# A minibinder against a HIT family hydrolase

The starting design is a 63-residue minibinder: MSWKERFFRFLEEAAKRGVHINLKILLDQLESYVEEDDDDDVDEEEVEEAKEYAKEYVEKQNQ

Its target is a HIT family diadenosine tetraphosphate hydrolase from Actinomycetota: MFTTKEPHVDLAHYAAAMVLPPSTFSQIPQTEWIASNDVGFAIFDRFPVTEGHTLIISHRVIPTWWDATSSEQVGLMELVTQVKLILDGRFAPDGYNLGFNAGAAAGQTIDHLHIHLIPRRTGDVADPRGGVRYVIPERGNYLIEPTE

Structure prediction before any mutation:
């Protein structure tokens, strides 16, 4: 239990320099990691939307993609690419969606950067057109008239 | 392309990306390539050698 009465620390400056506390993802044992590199690790999502749904998670506890350095961003994409090859061999999917949720307005619930790699199969939804545009359901598929 | 070429190409790509792969995942990947190979004369001794190579490869990553 913490109190915040009369803080003597410049919170704006301190927050800018402070590494975030360990997250739920920080506690995942390495035995569960699918793969890793110097900037991140990959696990299967506990609540997969499709078979093989994978999270690529930064080693540093930072909230979003834009908190990562350029080197970290490159390394995380290298890890995504290798995990995609693992998923190809293991699940033979027909396609992928790749993305992250940054900020509560975009549905982020854990303040630790994690990228979703979601295998897709022909027929897993009736009409997959629009893809990631469905984050706003009424505007997902611009190729279909909205008068359904 | 043979299961052996696919497996060692997969390892080469991982090395180029600086990616370390969990041993169980790596062995599962090997089995997938073997199962997908159309050659009905897959040499089981070569498969076991590849598994041993994979174990040593992962051990060296931990050095």
């Amino acid at each position: 239990m913490f109190t915040t009465k009369e803080p003597h620390v410049d919170l704006a400056h301190y927050a800018a320099a402070m590494v975030l506390p360990p997250s739920t993802f920080s506690q995942i044992p390495q035995t569960e990691w699918i793969a890793s590199n110097d900037v991140g690790f990959a696990i299967f999502d506990r609540f997969p939307v499709t078979e093989g749904h994978t999270l690529i998670i930064s080693h540093r506890v930072i909230p979003t993609w834009w908190d990562a350095t350029s080197s970290e961003q490159v390394g995380l994409m290298e890890l995504v690419t290798q995990v995609k090859l693992i998923l190809d061999g293991r699940f033979a999917p027909d396609g992928y969606n790749l993305g992250f949720n940054a900020g509560a307005a975009a549905g982020q619930t854990i303040d630790h950067l994690h990228i979703h790699l979601i295998p897709r199969r022909t027929g897993d939804v009736a009409d997959p057109r629009g893809g990631v545009r469905y984050v706003i359901p009424e505007r997902g598929n611009y190729l279909i008239e909205p008068t359904e | 392309m043979s299961w052996k070429e696919r497996f060692f190409r997969f390892l080469e790509e991982a090395a180029k990306r600086g990616v370390h792969i969990n041993l169980k995942i790596l062995l599962d990947q090997l089995e997938s390539y073997v199962e997908e190979d159309d050659d009905d004369d897959v040499d089981e001794e070569e498969v076991e050698e590849a598994k041993e190579y994979a174990k040593e490869y992962v051990e060296k990553q931990n050095q």

All structures and binding effects described here are computed, not measured.

The binder engages through two helices and the loop between them. On helix 1, F10 rests on target L85 and I86, A14 meets target Q82, and R17 forms a salt bridge with target E78. In the loop, H20 and N22 pair their backbones with target strand residues S36 and I34. On helix 2, I25 lies against target I34 and I86, and D28 pairs with target R90.

Each variant is compared with its parent, the best design so far. Residues belong to the binder unless marked as the target's.

## The loop and its flanking helices

G18→K with N22→E scores below the parent. Position 18 only grazes the target in either form. E22 keeps the backbone pairing with target I34 but trades hydrogen bonds to the backbone of target T31 and W33 for one to target Q30. That exchange may be the cost, though neither mutation is tested alone.

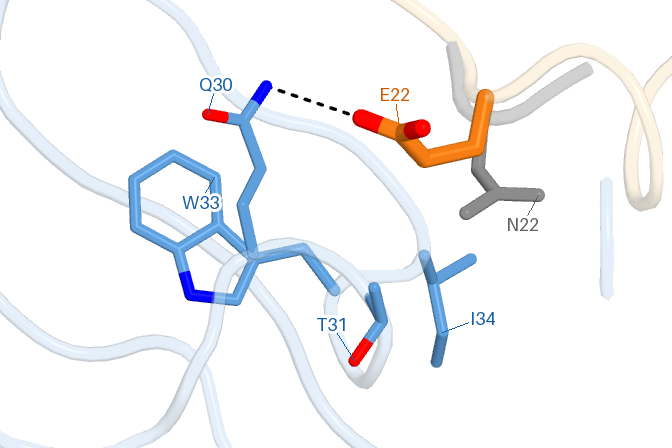
N22→E, with the old side chain in gray, the new in orange, and target Q30, T31, W33 and I34 in blue. Throughout, dashed lines are the polar contacts of just the one model drawn; the text counts only contacts that most of the models share.

E13→R with H20→P ranks far lower, and no reliable bound arrangement emerges. E13 has little contact to lose, whereas H20 bonds through its backbone to target S36. Proline lacks an amide hydrogen and restricts the backbone, so it plausibly disrupts this pairing.

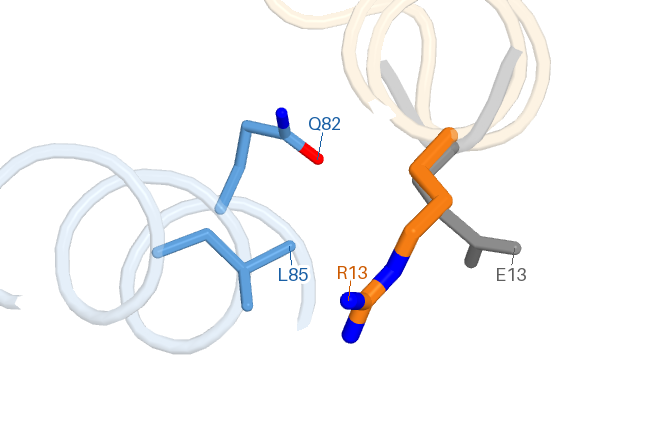
E13→R near target Q82 and L85, overlaid on the parent's pose.

With N22→P and E36→R, predicted binding is improved, and both are carried forward. P22 gives up asparagine's hydrogen bonds but stays against target I34, perhaps stiffening the loop. Where E36 only brushes target G89, R36 hydrogen-bonds to the backbone of target D88, G89 and R90. Arginine suits the exposed carbonyls at a helix end, although either mutation could supply the gain.

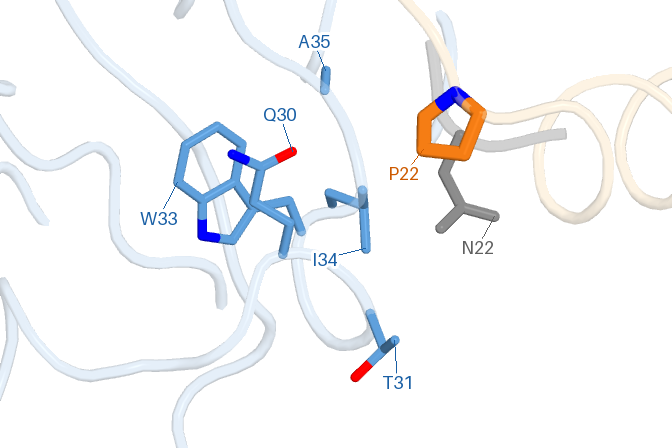
N22→P beside target W33, I34 and A35.

The calculation strongly disfavors F10→N with R36→E. N10 retains a backbone hydrogen bond to target Q82 but loses the ring's packing on target L85 and I86. E36 cannot donate arginine's hydrogen bonds, so a nonpolar anchor and a polar one disappear together.

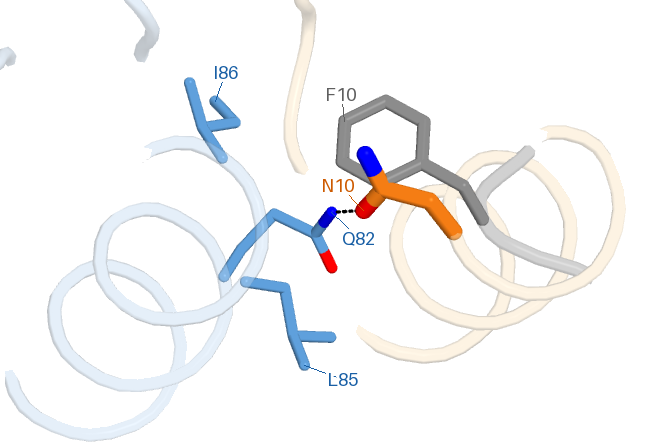
F10→N beside target Q82, L85 and I86.

V19→L with P22→Y scores far below the parent and cannot be placed with confidence. In the parent, V19 fits against target L79 and Q82, and P22 against target I34. Both replacements are larger and may crowd the loop away from the strand.

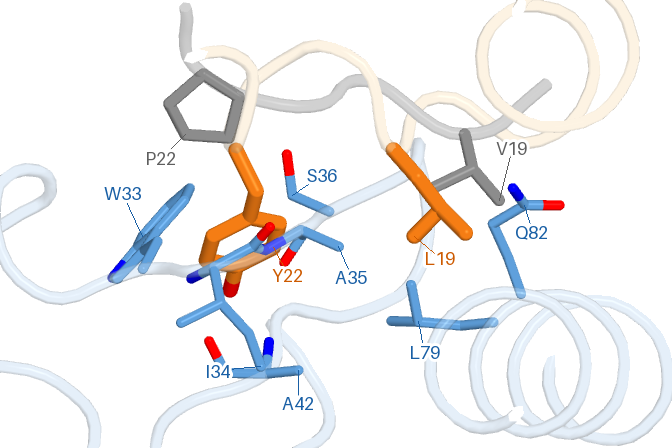
V19→L and P22→Y near target I34, L79 and Q82, overlaid on the parent's pose.

Predicted binding is sharply reduced by P22→I with R36→N, and the binding geometry becomes uncertain. Isoleucine remains nonpolar but removes proline's constraint beside target I34, while asparagine is probably too short to reproduce arginine's bonds to the target helix end.

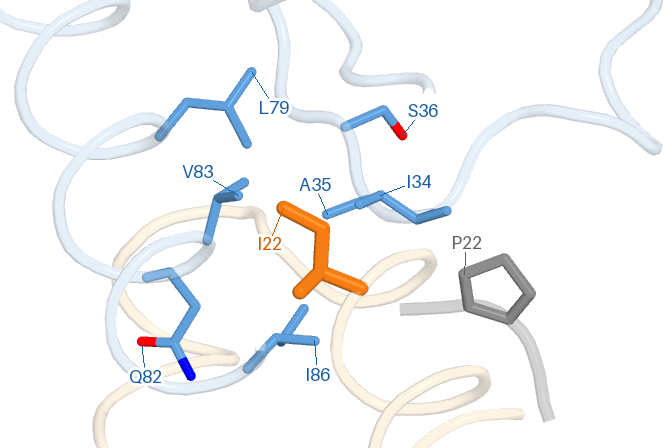
P22→I with target I34, A35 and S36, overlaid on the parent's pose.

E13→M with Y33→W ranks much lower. M13 loses most of glutamate's contact with target L85, and W33, like the tyrosine, only skims the surface. Elsewhere, D28 loses its salt bridge to target R90 and Q29 its hydrogen bond to the target L85 backbone, while S32 gains one to target G89. This suggests that helix 2 shifts unfavorably.

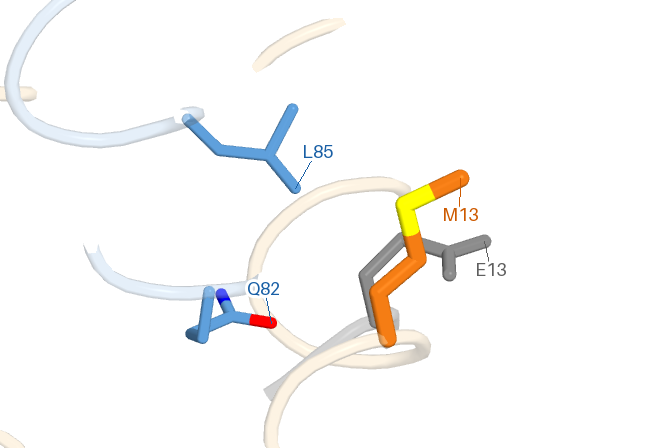
E13→M beside target Q82 and L85.

G18→Q with P22→I is heavily disfavored, yielding no dependable complex. G18 lies at the fringe of target S36 and N37, though its flexibility could matter. Every replacement of P22 so far accompanies a large drop, which suggests that proline suits the site at target I34 better than bulky residues do.

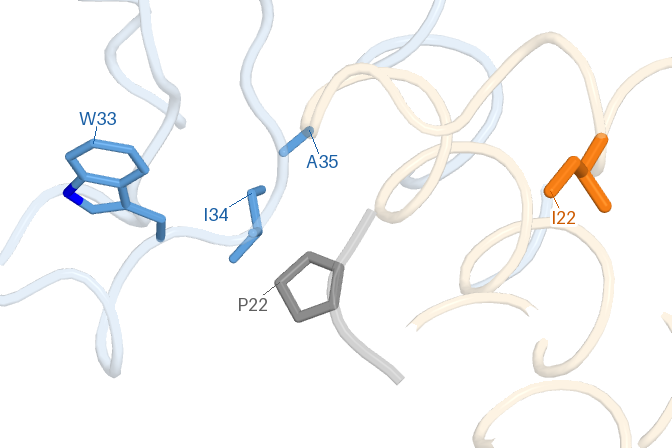
P22→I near target W33, I34 and A35, overlaid on the parent's pose.

## Along the target helix and neighboring strand

R17→Y with Q29→M scores far below the parent. Y17 still touches target E78 but loses the salt bridge, along with the hydrogen bond to target Q82. M29 lies against target I86 and R90 without glutamine's bond to the target L85 backbone. Removing the charge opposite an acidic residue is a likely contributor.

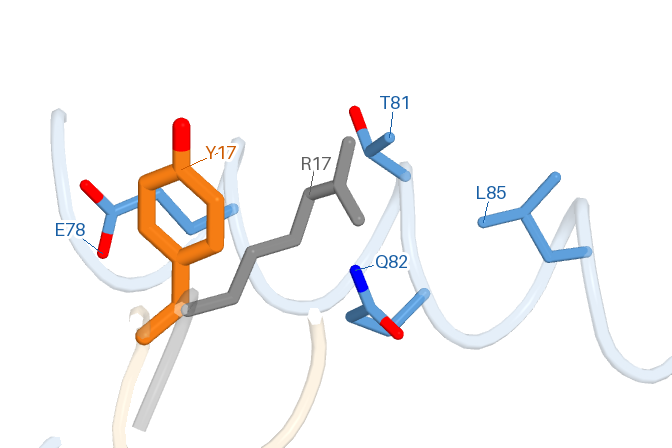
R17→Y beside target E78, T81, Q82 and L85.

For I21→D with I25→T, predicted binding is greatly reduced, with no trustworthy placement. I21 sits loosely near target I34, A35 and I86, and I25 contacts both of those isoleucines. A carboxylate and a hydroxyl would probably be costly to bury against this nonpolar patch.

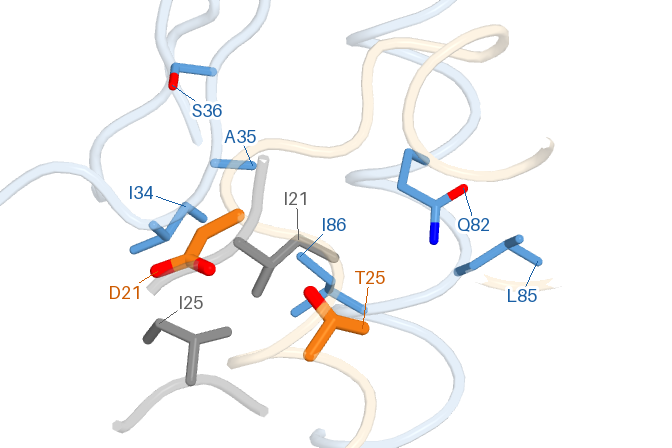
I21→D and I25→T near target I34, A35 and I86, overlaid on the parent's pose.

E13→H with I25→W ranks far lower. H13 preserves the contact with target L85. W25 keeps target I34 but reaches target F44 instead of I86, and P22 loses its own packing on target I34. The indole may be too large to share this space with the loop.

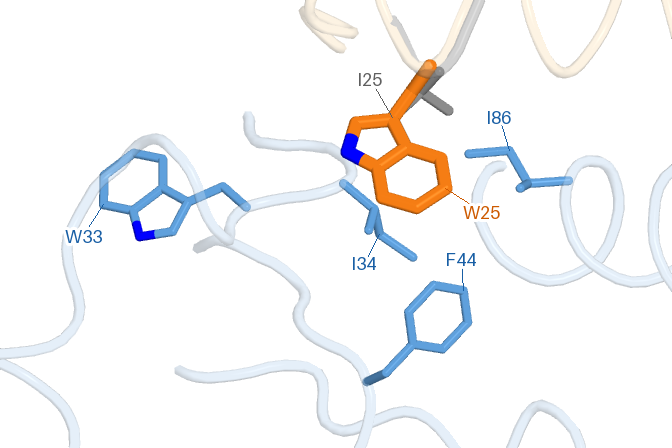
I25→W among target W33, I34, F44 and I86.

Q29→Y with R36→Y is strongly disfavored. Y29 rests on target I86 and G89 but no longer bonds to the target L85 backbone. Y36 makes only glancing contact with target G89 and R90, so the aromatic ring appears a poor substitute for arginine's hydrogen-bond donors.

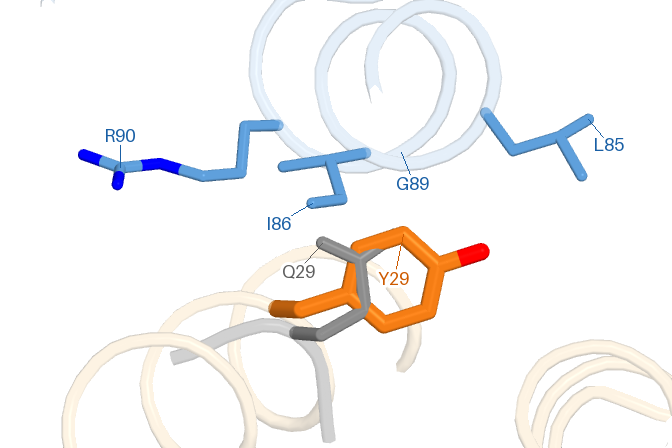
Q29→Y beside target L85, I86, G89 and R90.

H20→K with Q29→L scores above the parent and replaces it. K20 keeps the backbone pairing with target S36. L29 gives up glutamine's contacts with target L85 and I86 and settles on target G89, where the lack of a side chain leaves room. New packing by F10, D28 and Y33 on target Q82, R90 and G89, respectively, suggests a closer overall fit, which cannot be assigned to either mutation alone.

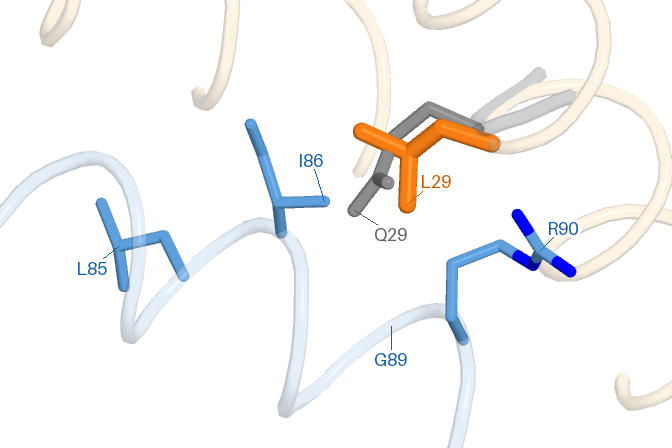
Q29→L beside target L85, I86, G89 and R90.

Predicted binding is much reduced by F10→Y with R36→Q. Y10 covers the same target residues as phenylalanine, but Q36 retains only the bond to target G89 from arginine's network. R17 also loses its salt bridge to target E78, and A14 its hydrogen bond to target Q82, possibly because the added hydroxyl displaces helix 1.

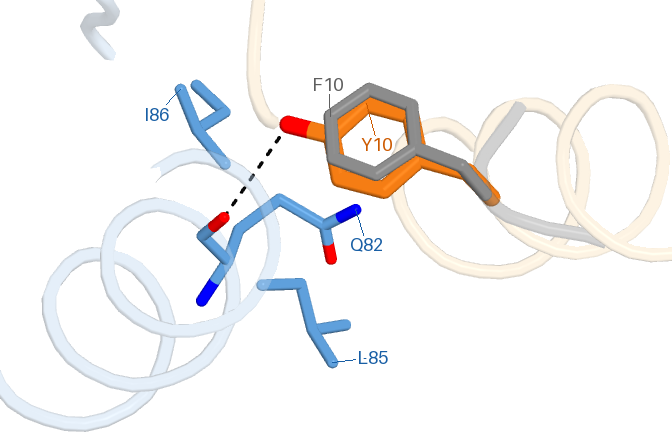
F10→Y beside target Q82, L85 and I86.

F10→W with L29→R ranks far below the parent, and its position on the target is unresolved. Tryptophan may overfill the site formed by target Q82, L85 and I86. Arginine replaces the nonpolar contact on target G89 and could be repelled by target R90.

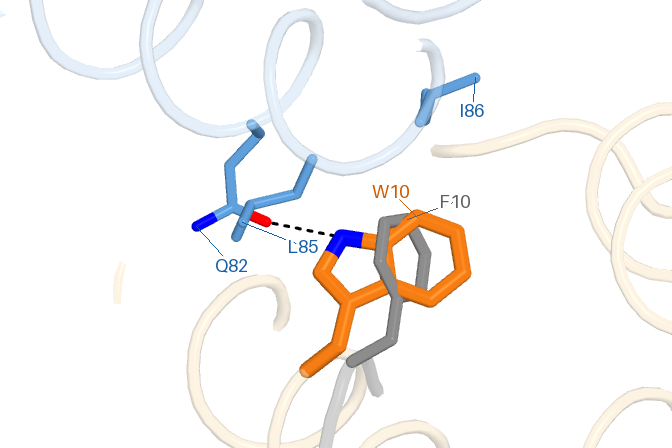
F10→W beside target Q82, L85 and I86.

The calculation favors E13→S with I25→V, making this variant the parent. S13 exchanges packing on target L85 for a hydrogen bond to target Q82, whose amide is a natural partner for a hydroxyl. V25 maintains contact with target I34 and I86 using less bulk. The new bond, an easier fit or both may be responsible.

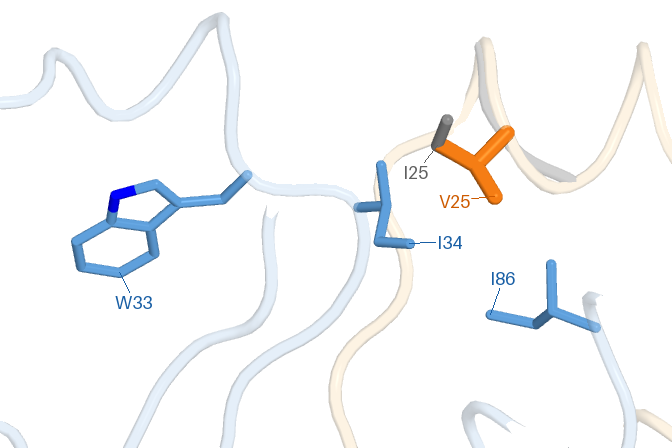
I25→V beside target W33, I34 and I86.

## Outside the contact surface

With S2→N and R9→E, predicted binding is essentially unchanged, and the parent is kept. Neither position holds a stable contact with the target before or after. Y33 loses its packing on target G89, which the mutated residues' contacts do not explain.

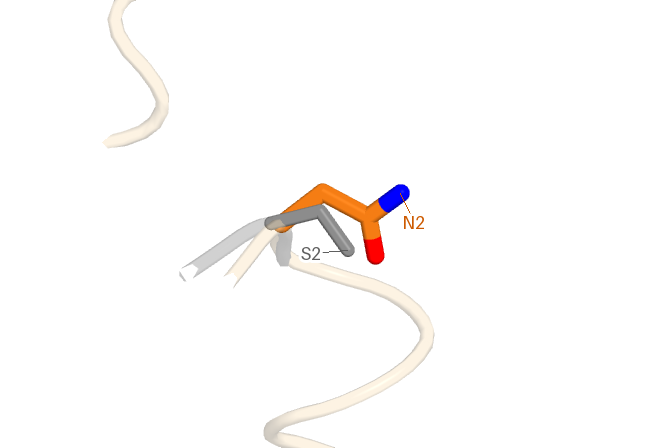
S2→N, with no target residue close enough to be drawn.

## The complete interface

The best design overall carries E13→S, H20→K, N22→P, I25→V, Q29→L and E36→R: MSWKERFFRFLESAAKRGVKIPLKVLLDLLESYVERDDDDDVDEEEVEEAKEYAKEYVEKQNQ

It ranks far higher than the start, and its interface is predicted with confidence.

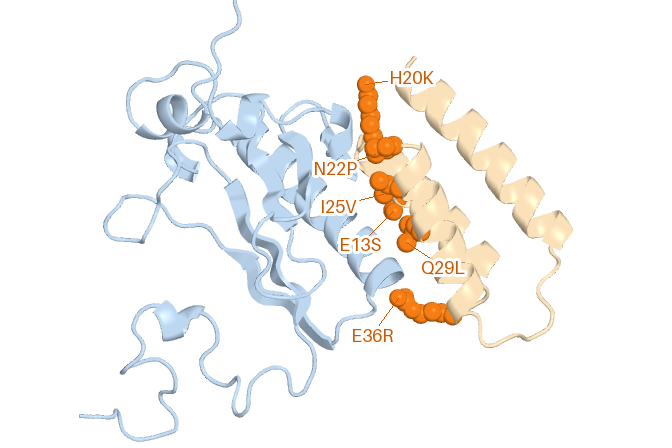
The final complex, with the target in pale blue, the binder in pale orange, and side chains that differ from the start as orange spheres.

Because the mutations come in pairs, preferences at single positions are inferences. The predictions favor a nonpolar center of moderate size: phenylalanine at 10 over target L85 and I86, valine at 19 by target L79, isoleucine at 21 on target A35, valine or isoleucine at 25 between target I34 and I86, and leucine at 29 on target G89. In the loop, they favor a residue at 20 whose backbone can pair with target S36, and proline at 22.

Around that center, the favored polar groups are serine at 13 for target Q82, arginine at 17 for target E78, and arginine at 36 for the backbone at the target helix end. The calculation disfavors variants with proline at 20, polar residues at 10, 21 or 25, bulkier side chains at 10, 22 or 25, or the loss of either flanking arginine.